Supplementary Note: Single-residue changes in a 63-residue minibinder against a ribosomal-protein-alanine acetyltransferase

The target is the ribosomal-protein-alanine acetyltransferase from Arenicella, shown here as a sequence that may be one domain of the protein.

Target sequence: MSSALQQMILDQGIELRDMQDADLAAVLQIEQAAQMSPWGRLSFEEALTSDYVCRVLCCQRQVLAYHICSSVLDEVQILNVVVAPTAQGVGLGHRLLHDVLELAAARACNTLFLEVRLSNQKAQNLYRQWQFEQIAVRKHYYSTPHGDREDALIFVRRIVD
Starting binder sequence: MTDAELFRKNAPAIKAFYRENGIVFLSPAYDLDYPPEEDSDELAARQYRLFLAIYFGRLRASQ

In silico complex, binder last:
């Protein structure tokens, strides 16, 4: 854990803003460090030129976390939610999900969907705290570093009212 | 066509898609092999939109 980074976040605060082309080098480094099956640069470039909502959390111009979502009709799909390994444990995942829920409200969406690796218990716990529920499993969906595959869990949150 | 009508028209194909792709539901509320006791347009439409989200999902969330 980086206690200097943790203190800087406490002292300086976190900025939430739209992701830009200039962020991609930092985003790609975080993606490769944090994900077992990282997106490539082309995927982020396509997201930035699409209808997707791409947002970053920064401290003093350092990108620490980001999300990418799409919304169609009354539904949001969470396509990517990532916190840099060095910035985990200080509530940035909660800040990202708060922004996603605000997006859903602003667009009158009543349902959010995501998929997550079986092995990613930390992310699963975060999603459950945000009232997502696991509704299904995709058997053997994700590749692992060991040459086998692991299940994906499908999580849904419905916003009633 | 409404989402409810599309779901009912396509239910066998949706079931086949889930089976072929190893998608297994944990809750009877979403599992097409255990339909709810009450059939409603609202529920059918919800099932169709869930199918579309699963079918057209392009990327995976993780942390």
């Amino acid at each position: 854990m980086s206690s200097a980074l943790q203190q800087m976040i406490l002292d300086q605060g976190i900025e939430l803003r739209d992701m830009q082309d200039a962020d991609l080098a930092a985003v790609l480094q975080i993606e490769q460090a944090a994900q077992m099956s990282p997106w490539g640069r082309l995927s982020f470039e396509e997201a930035l030129t699409s209808d997707y909502v791409c947002r970053v959390l920064c401290c003093q111009r350092q990108v620490l976390a980001y999300h990418i979502c799409s919304s169609v009709l009354d539904e949001v799909q969470i396509l990517n939610v990532v916190v840099a390994p060095t910035a985990q444990g200080v509530g940035l995942g909660h800040r990202l999900l708060h922004d996603v829920l605000e997006l859903a409200a602003a667009r009158a969406c009543n349902t959010l969907f995501l998929e997550v690796r079986l092995s990613n218990q930390k992310a699963q716990n975060l999603y459950r705290q945000w009232q997502f529920e696991q509704i299904a499993v995709r058997k053997h969906y994700y590749s692992t570093p060991h040459g086998d595959r692991e299940d994906a869990l499908i999580f849904v949150r419905r916003i009633v009212d | 066509m409404t989402d409810a009508e599309l779901f009912r028209k396509n239910a066998p194909a949706i079931k086949a898609f889930y089976r072929e792709n190893g998608i297994v539901f944990l809750s009877p509320a979403y599992d097409l092999d255990y339909p709810p006791e009450e059939d409603s347009d609202e529920l059918a439409a919800r099932q169709y939109r869930l199918f579309l989200a699963i079918y057209f999902g392009r990327l995976r969330a993780s942390q």

All structures and all differences in binding described here are computed; none has been measured.

1. The first variant, R46K, sits on helix 2 of the binder. Predicted binding is essentially unchanged, and the starting design stays as the template. Arg46 lies along target Arg158, with two like charges close together. Lys46 keeps the positive charge but only grazes Arg158. The shorter contact probably costs little because the like charges were never a favorable pairing.

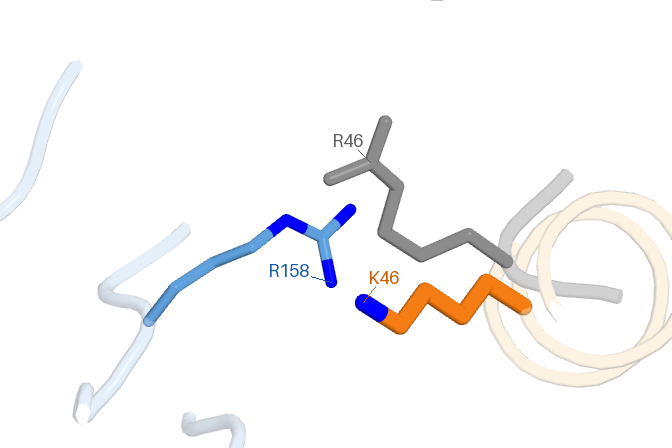
Close-up of R46K, with the old side chain in gray, the new one in orange and target Arg158 in blue. Here and below, any dashes link polar atoms that lie close in one sampled model; the description keeps to bonds found in a majority of the models.

2. The change R60Q falls in the binder's C-terminal loop. Computed binding stays level, and the change is not carried forward. Arg60 has only loose contacts in the template, with target Leu79, Asn80, Glu115, Tyr141 and Tyr142. Gln60 keeps just a light touch on Leu79, while the neighboring binder residue Ala61 now rests against Tyr141. A likely reason for the even result is that the arginine had no firm contact to lose.

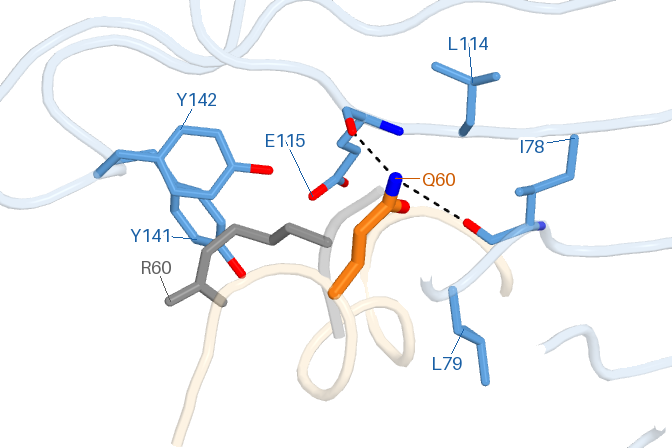
Close-up of R60Q with target residues Ile78, Leu79, Leu114, Glu115, Tyr141 and Tyr142.

3. S62D is a change near the end of the same loop. It leaves predicted binding about where it was, so the template stands. Ser62 hydrogen-bonds to target Gln35. Asp62 instead forms a salt bridge with target Arg117 and lies against Tyr142, but binder Leu59 loses its contact with target Leu79. The new charge pairing may be offset by that loss and by the missing hydrogen bond.

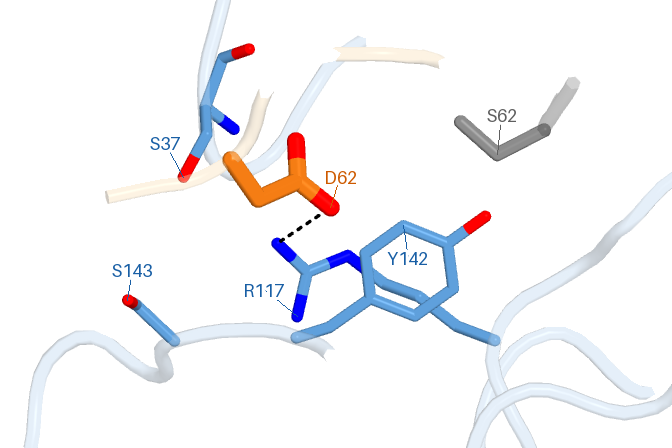
Close-up of S62D, the old binder laid onto the new pose, with target residues Ser37, Arg117, Tyr142 and Ser143.

4. R46Y returns to helix 2 and replaces a charged side chain with an aromatic one. Computed binding neither rises nor falls appreciably, and Arg46 is retained. Tyr46 still covers target Arg158, now without the like charge, while binder Leu59 again lets go of target Leu79. Removing the repulsion may help locally, but any such gain does not show in the overall prediction.

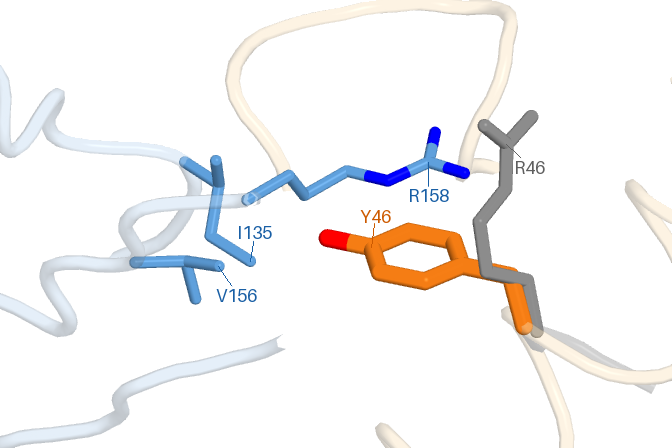
Close-up of R46Y with target residues Ile135, Val156 and Arg158.

5. The variant I54S, toward the end of helix 2, is predicted to weaken binding, and it is dropped. In the template, Ile54 packs against target Ile154, and its backbone hydrogen-bonds to target Arg138. With Ser54, the model no longer places the binder reliably, so there are no new contacts to compare. The small polar serine probably cannot replace the greasy contact that isoleucine makes with Ile154.

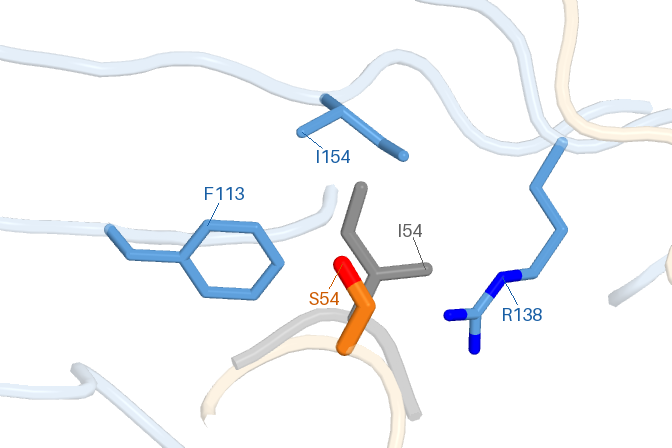
Close-up of I54S with target residues Phe113, Arg138 and Ile154.

6. Q63V alters the last residue of the binder. Predicted binding is much the same, and the change is not kept. Gln63 brushes several target residues, among them Gln35, Val83 and Asn120, without settling on any; Val63 merely grazes Ser43. Elsewhere, the backbones of binder Gly57 and Arg58 gain hydrogen bonds to target Tyr141, and Arg58 also reaches Arg138, while Leu59 loses Leu79. These gains and losses appear to balance.

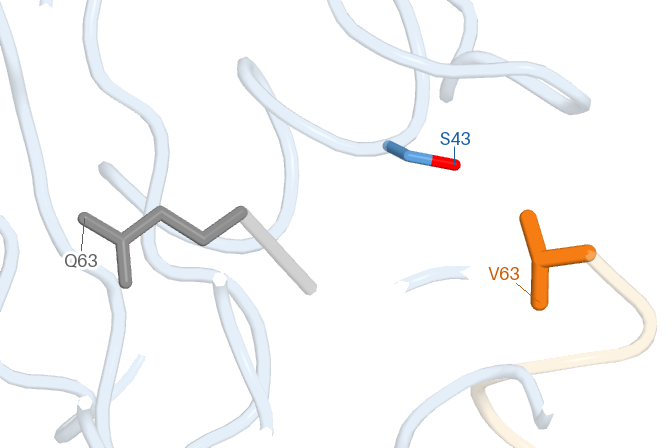
Close-up of Q63V, the old binder laid onto the new pose, with target Ser43.

7. With F25V, a large aromatic side chain on binder strand 1 becomes a small aliphatic one. Computed binding holds steady, and Phe25 remains in the template. Phe25 packs on target Ala136, whereas Val25 touches Ile135 and Ala136 only lightly. The pose shifts: binder Leu26 moves onto target Val137 and Ser27 engages Ile135, though Leu59 drops Leu79. The neighbors' new contacts plausibly make up for the lost bulk.

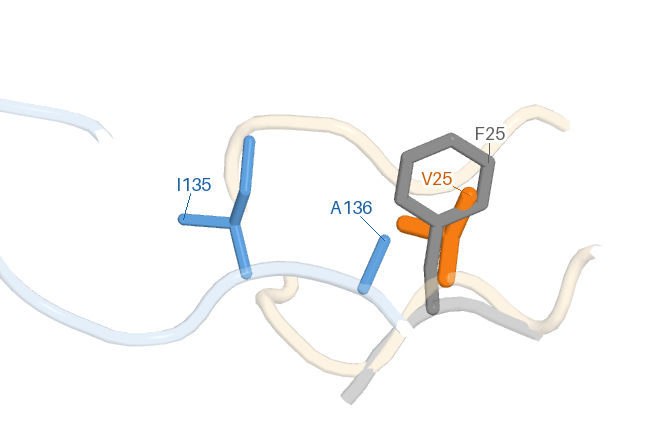
Close-up of F25V with target residues Ile135 and Ala136.

8. S62A removes the hydroxyl group at loop position 62. Predicted binding is unchanged within the resolution of the comparison, and Ser62 stays. The hydrogen bond to target Gln35 disappears, and Ala62 has no steady contact of its own. The result suggests that this single polar contact contributes little in the template.

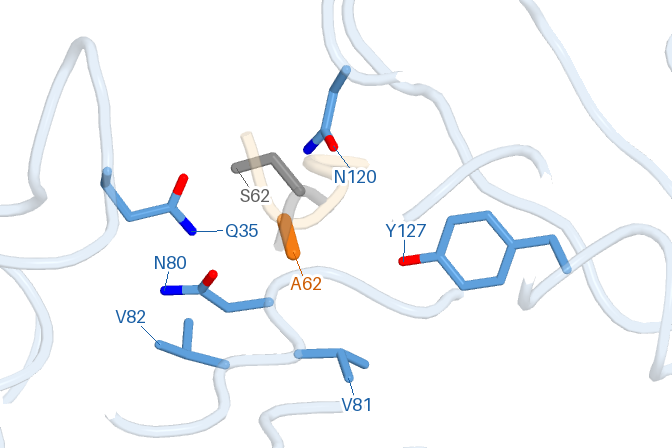
Close-up of S62A with target residues Gln35, Asn80, Val81, Val82, Asn120 and Tyr127.

9. L50I, in the middle of helix 2, swaps one aliphatic side chain for another of the same size but different shape. Computed binding is about equal, and the template keeps Leu50. Leu50 packs on target Phe113 and Ile135; Ile50 only skims Glu75 and Ile135. Binder Arg46 and Leu59 also lose contacts, with Arg158 and Leu79, while Arg58 and Arg60 pick up Arg138 and Leu79. The compensation by the two arginines may explain the even outcome.

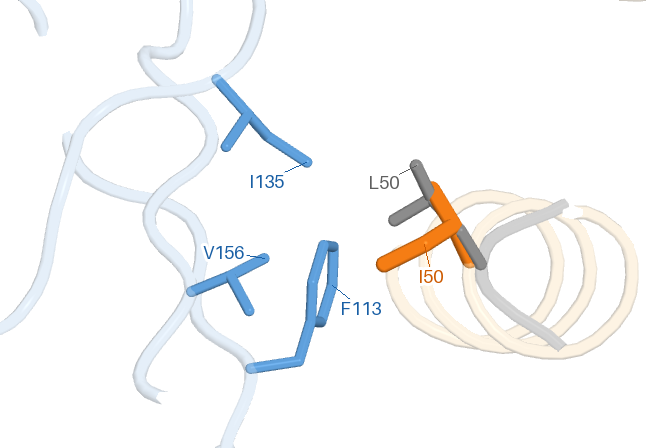
Close-up of L50I with target residues Phe113, Ile135 and Val156.

10. V24L enlarges a hydrophobic side chain on binder strand 1. This variant is predicted to weaken binding and is set aside. The recorded contact of Val24 is a backbone-to-backbone hydrogen bond with target Val137, of the kind that joins neighboring strands. With Leu24, the model gives no dependable placement of the binder. Since both residues are greasy, the extra size of leucine is the more likely problem.

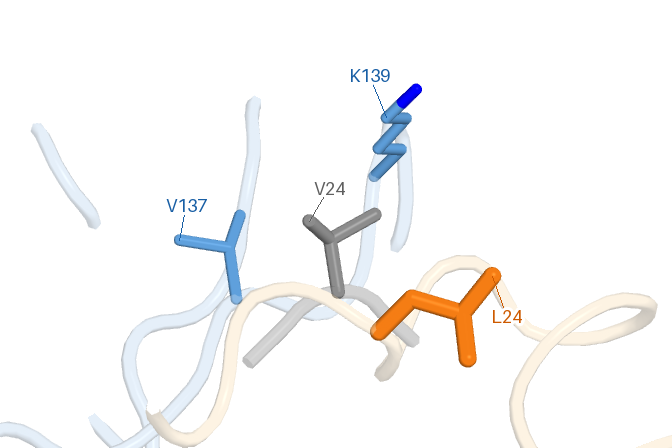
Close-up of V24L, laid onto the earlier design's pose, with target residues Val137 and Lys139.

11. L26T replaces a greasy side chain with a smaller polar one in the loop after strand 1. It is predicted to strengthen binding, and Thr26 is carried forward in a new template. Leu26 packs on target Gln134 and Ile135; Thr26 hydrogen-bonds to Gln134 and preserves the backbone pairing with Ile135. Binder Ser27 also joins Ile135 through its backbone and packs on it, although Leu59 loses Leu79. Threonine's ability to hydrogen-bond where leucine cannot probably contributes to the gain.

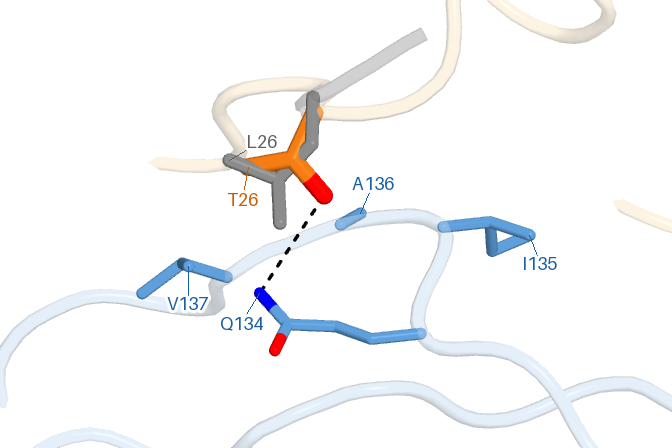
Close-up of L26T with target residues Gln134, Ile135, Ala136 and Val137.

12. I23S, at the start of binder strand 1, is tested on the Thr26 template. Computed binding goes down by a large margin, and the change is rejected. Ile23 packs against target Arg138 in the template. With Ser23, the binder's position can no longer be predicted with confidence. Serine is likely too small and too polar to replace isoleucine's contact with the arginine side chain.

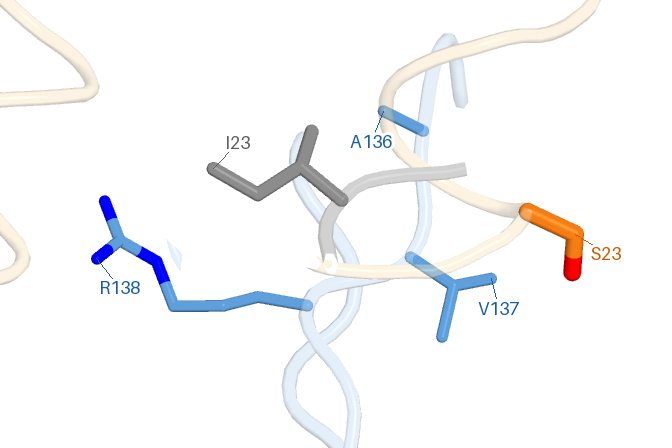
Close-up of I23S, laid onto the earlier design's pose, with target residues Ala136, Val137 and Arg138.

13. S62N revisits loop position 62 with a larger, uncharged polar side chain. Predicted binding does not move noticeably, and Ser62 is kept. In this template Ser62 only brushes target Arg117, and Asn62 likewise only brushes Arg149. Binder Thr26 gains a hydrogen bond to the backbone of Ile135. With weak contacts before and after, position 62 itself offers little reason for a difference.

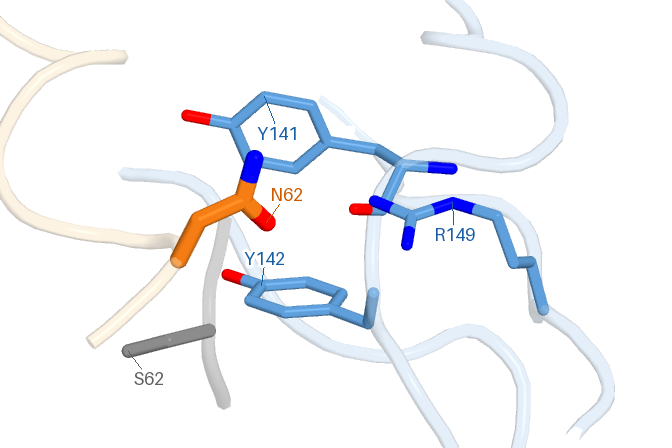
Close-up of S62N with target residues Tyr141, Tyr142 and Arg149.

14. A61P puts a rigid residue into the C-terminal loop. Predicted binding is improved, and Pro61 joins Thr26 in the template. The direct contacts do not account for this: Ala61 packs on target Tyr141, while Pro61 just touches Trp39. Away from the change, the Thr26 side chain gains hydrogen bonds to the backbones of Ile135 and Ala136. Proline may help by restricting the loop's flexibility, but the contacts cannot confirm it.

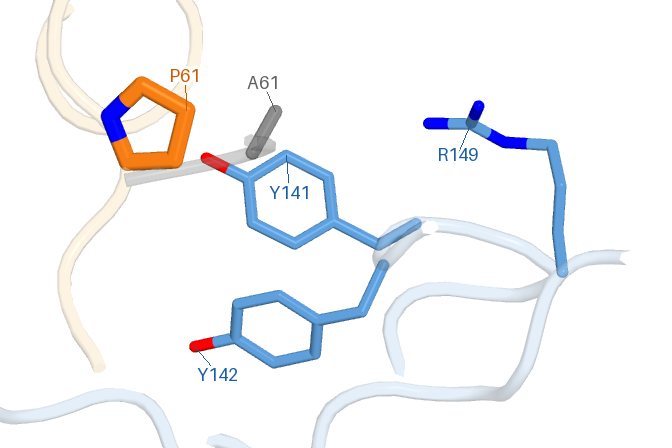
Close-up of A61P with target residues Tyr141, Tyr142 and Arg149.

15. F17W exchanges one large aromatic residue for another on binder helix 1. Computed binding remains flat, and the template keeps Phe17. Neither side chain has a steady contact with the target. An unchanged result is therefore unsurprising at a position away from the interface.

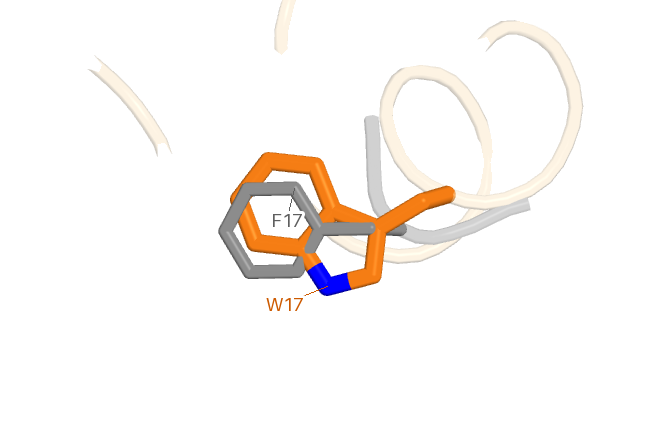
Close-up of F17W, with no target residue close enough to be drawn.

16. Y55K places a positive charge at the end of helix 2. No clear difference in predicted binding results, so Tyr55 is retained. Neither Tyr55 nor Lys55 holds on to the target. Contacts do appear elsewhere, from binder Phe25 to Ile135, Arg58 to Tyr52 and Ser62 to Glu31, the last a hydrogen bond. Why these additions bring no predicted gain is not evident from the contacts.

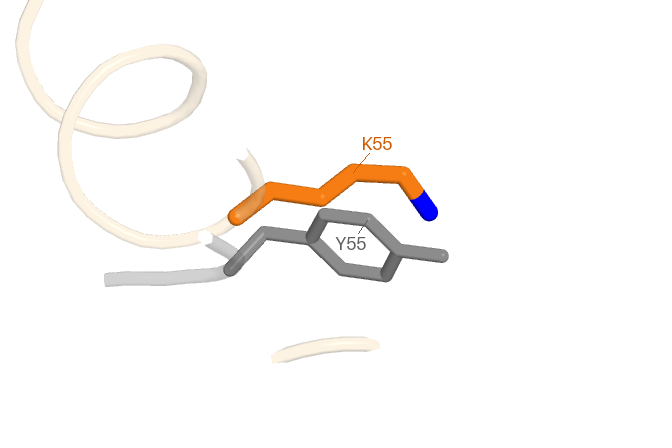
Close-up of Y55K, with no target residue close enough to be drawn.

17. S40D introduces a negative charge in a binder loop. Computed binding goes up, and Asp40 enters the template alongside Thr26 and Pro61. Neither Ser40 nor Asp40 steadily contacts the target, so any effect must be indirect. Binder Arg58 forms a salt bridge with target Asp51, Phe25 reaches Ile135 and Tyr30 reaches Val156. In exchange, Thr26 loses its hydrogen bond to Gln134, Ser27 its backbone pairing with Ile135, and Leu50 its contact with Ile135. The contacts do not show how Asp40 leads to these shifts.

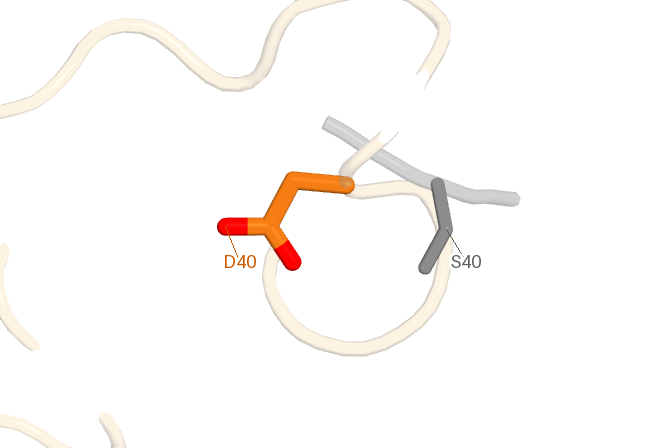
Close-up of S40D, the old binder laid onto the new pose, with no target residue close enough to be drawn.

The best design overall is this last template, which carries L26T, A61P and S40D. Relative to the starting design, its predicted binding is improved by a large margin.

Final binder sequence: MTDAELFRKNAPAIKAFYRENGIVFTSPAYDLDYPPEEDDDELAARQYRLFLAIYFGRLRPSQ

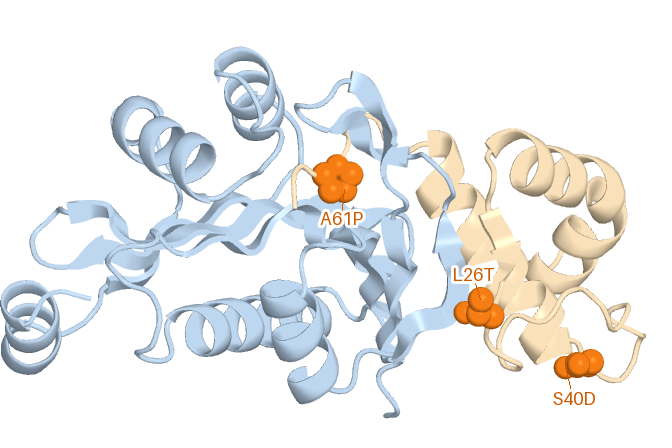
The whole final complex, with the target in pale blue, the binder in pale orange and the side chains that differ from the start as orange spheres.

What this target wants from a binder

The predictions favor a binder strand that pairs with the target strand running through Ile135, Ala136, Val137 and Arg138. Position 23 calls for a greasy side chain against Arg138, since serine is predicted to be much worse. Position 24 favors valine over the larger leucine. Position 25 is more forgiving, as phenylalanine and valine come out about even. At position 26, threonine is preferred to leucine, and in the final model it hydrogen-bonds to the target backbone.

On helix 2, position 54 needs a greasy residue near Ile154, and serine there is predicted to weaken binding. Position 50 accepts leucine or isoleucine. Position 46 tolerates arginine, lysine or tyrosine beside Arg158, so its charge is not decisive. Arg49, never varied, forms a salt bridge with acidic Glu75 in the starting model and Asp74 in the final one, which suits a positive side chain.

In the C-terminal loop, proline is favored at position 61, although its own contacts do not explain why. Position 62 accepts serine, aspartate, alanine or asparagine with no clear difference. In the final model Leu59 packs among Trp39, Ser43, Glu46, Ala47 and Tyr52, and Arg58 pairs with Asp51, but neither residue was tested directly. Aspartate at position 40 is also favored, by an indirect route that remains unclear.

The main things to avoid are small polar residues at positions 23 and 54 and added bulk at position 24. Changes at positions 17 and 55, which lie off the interface, are not predicted to help.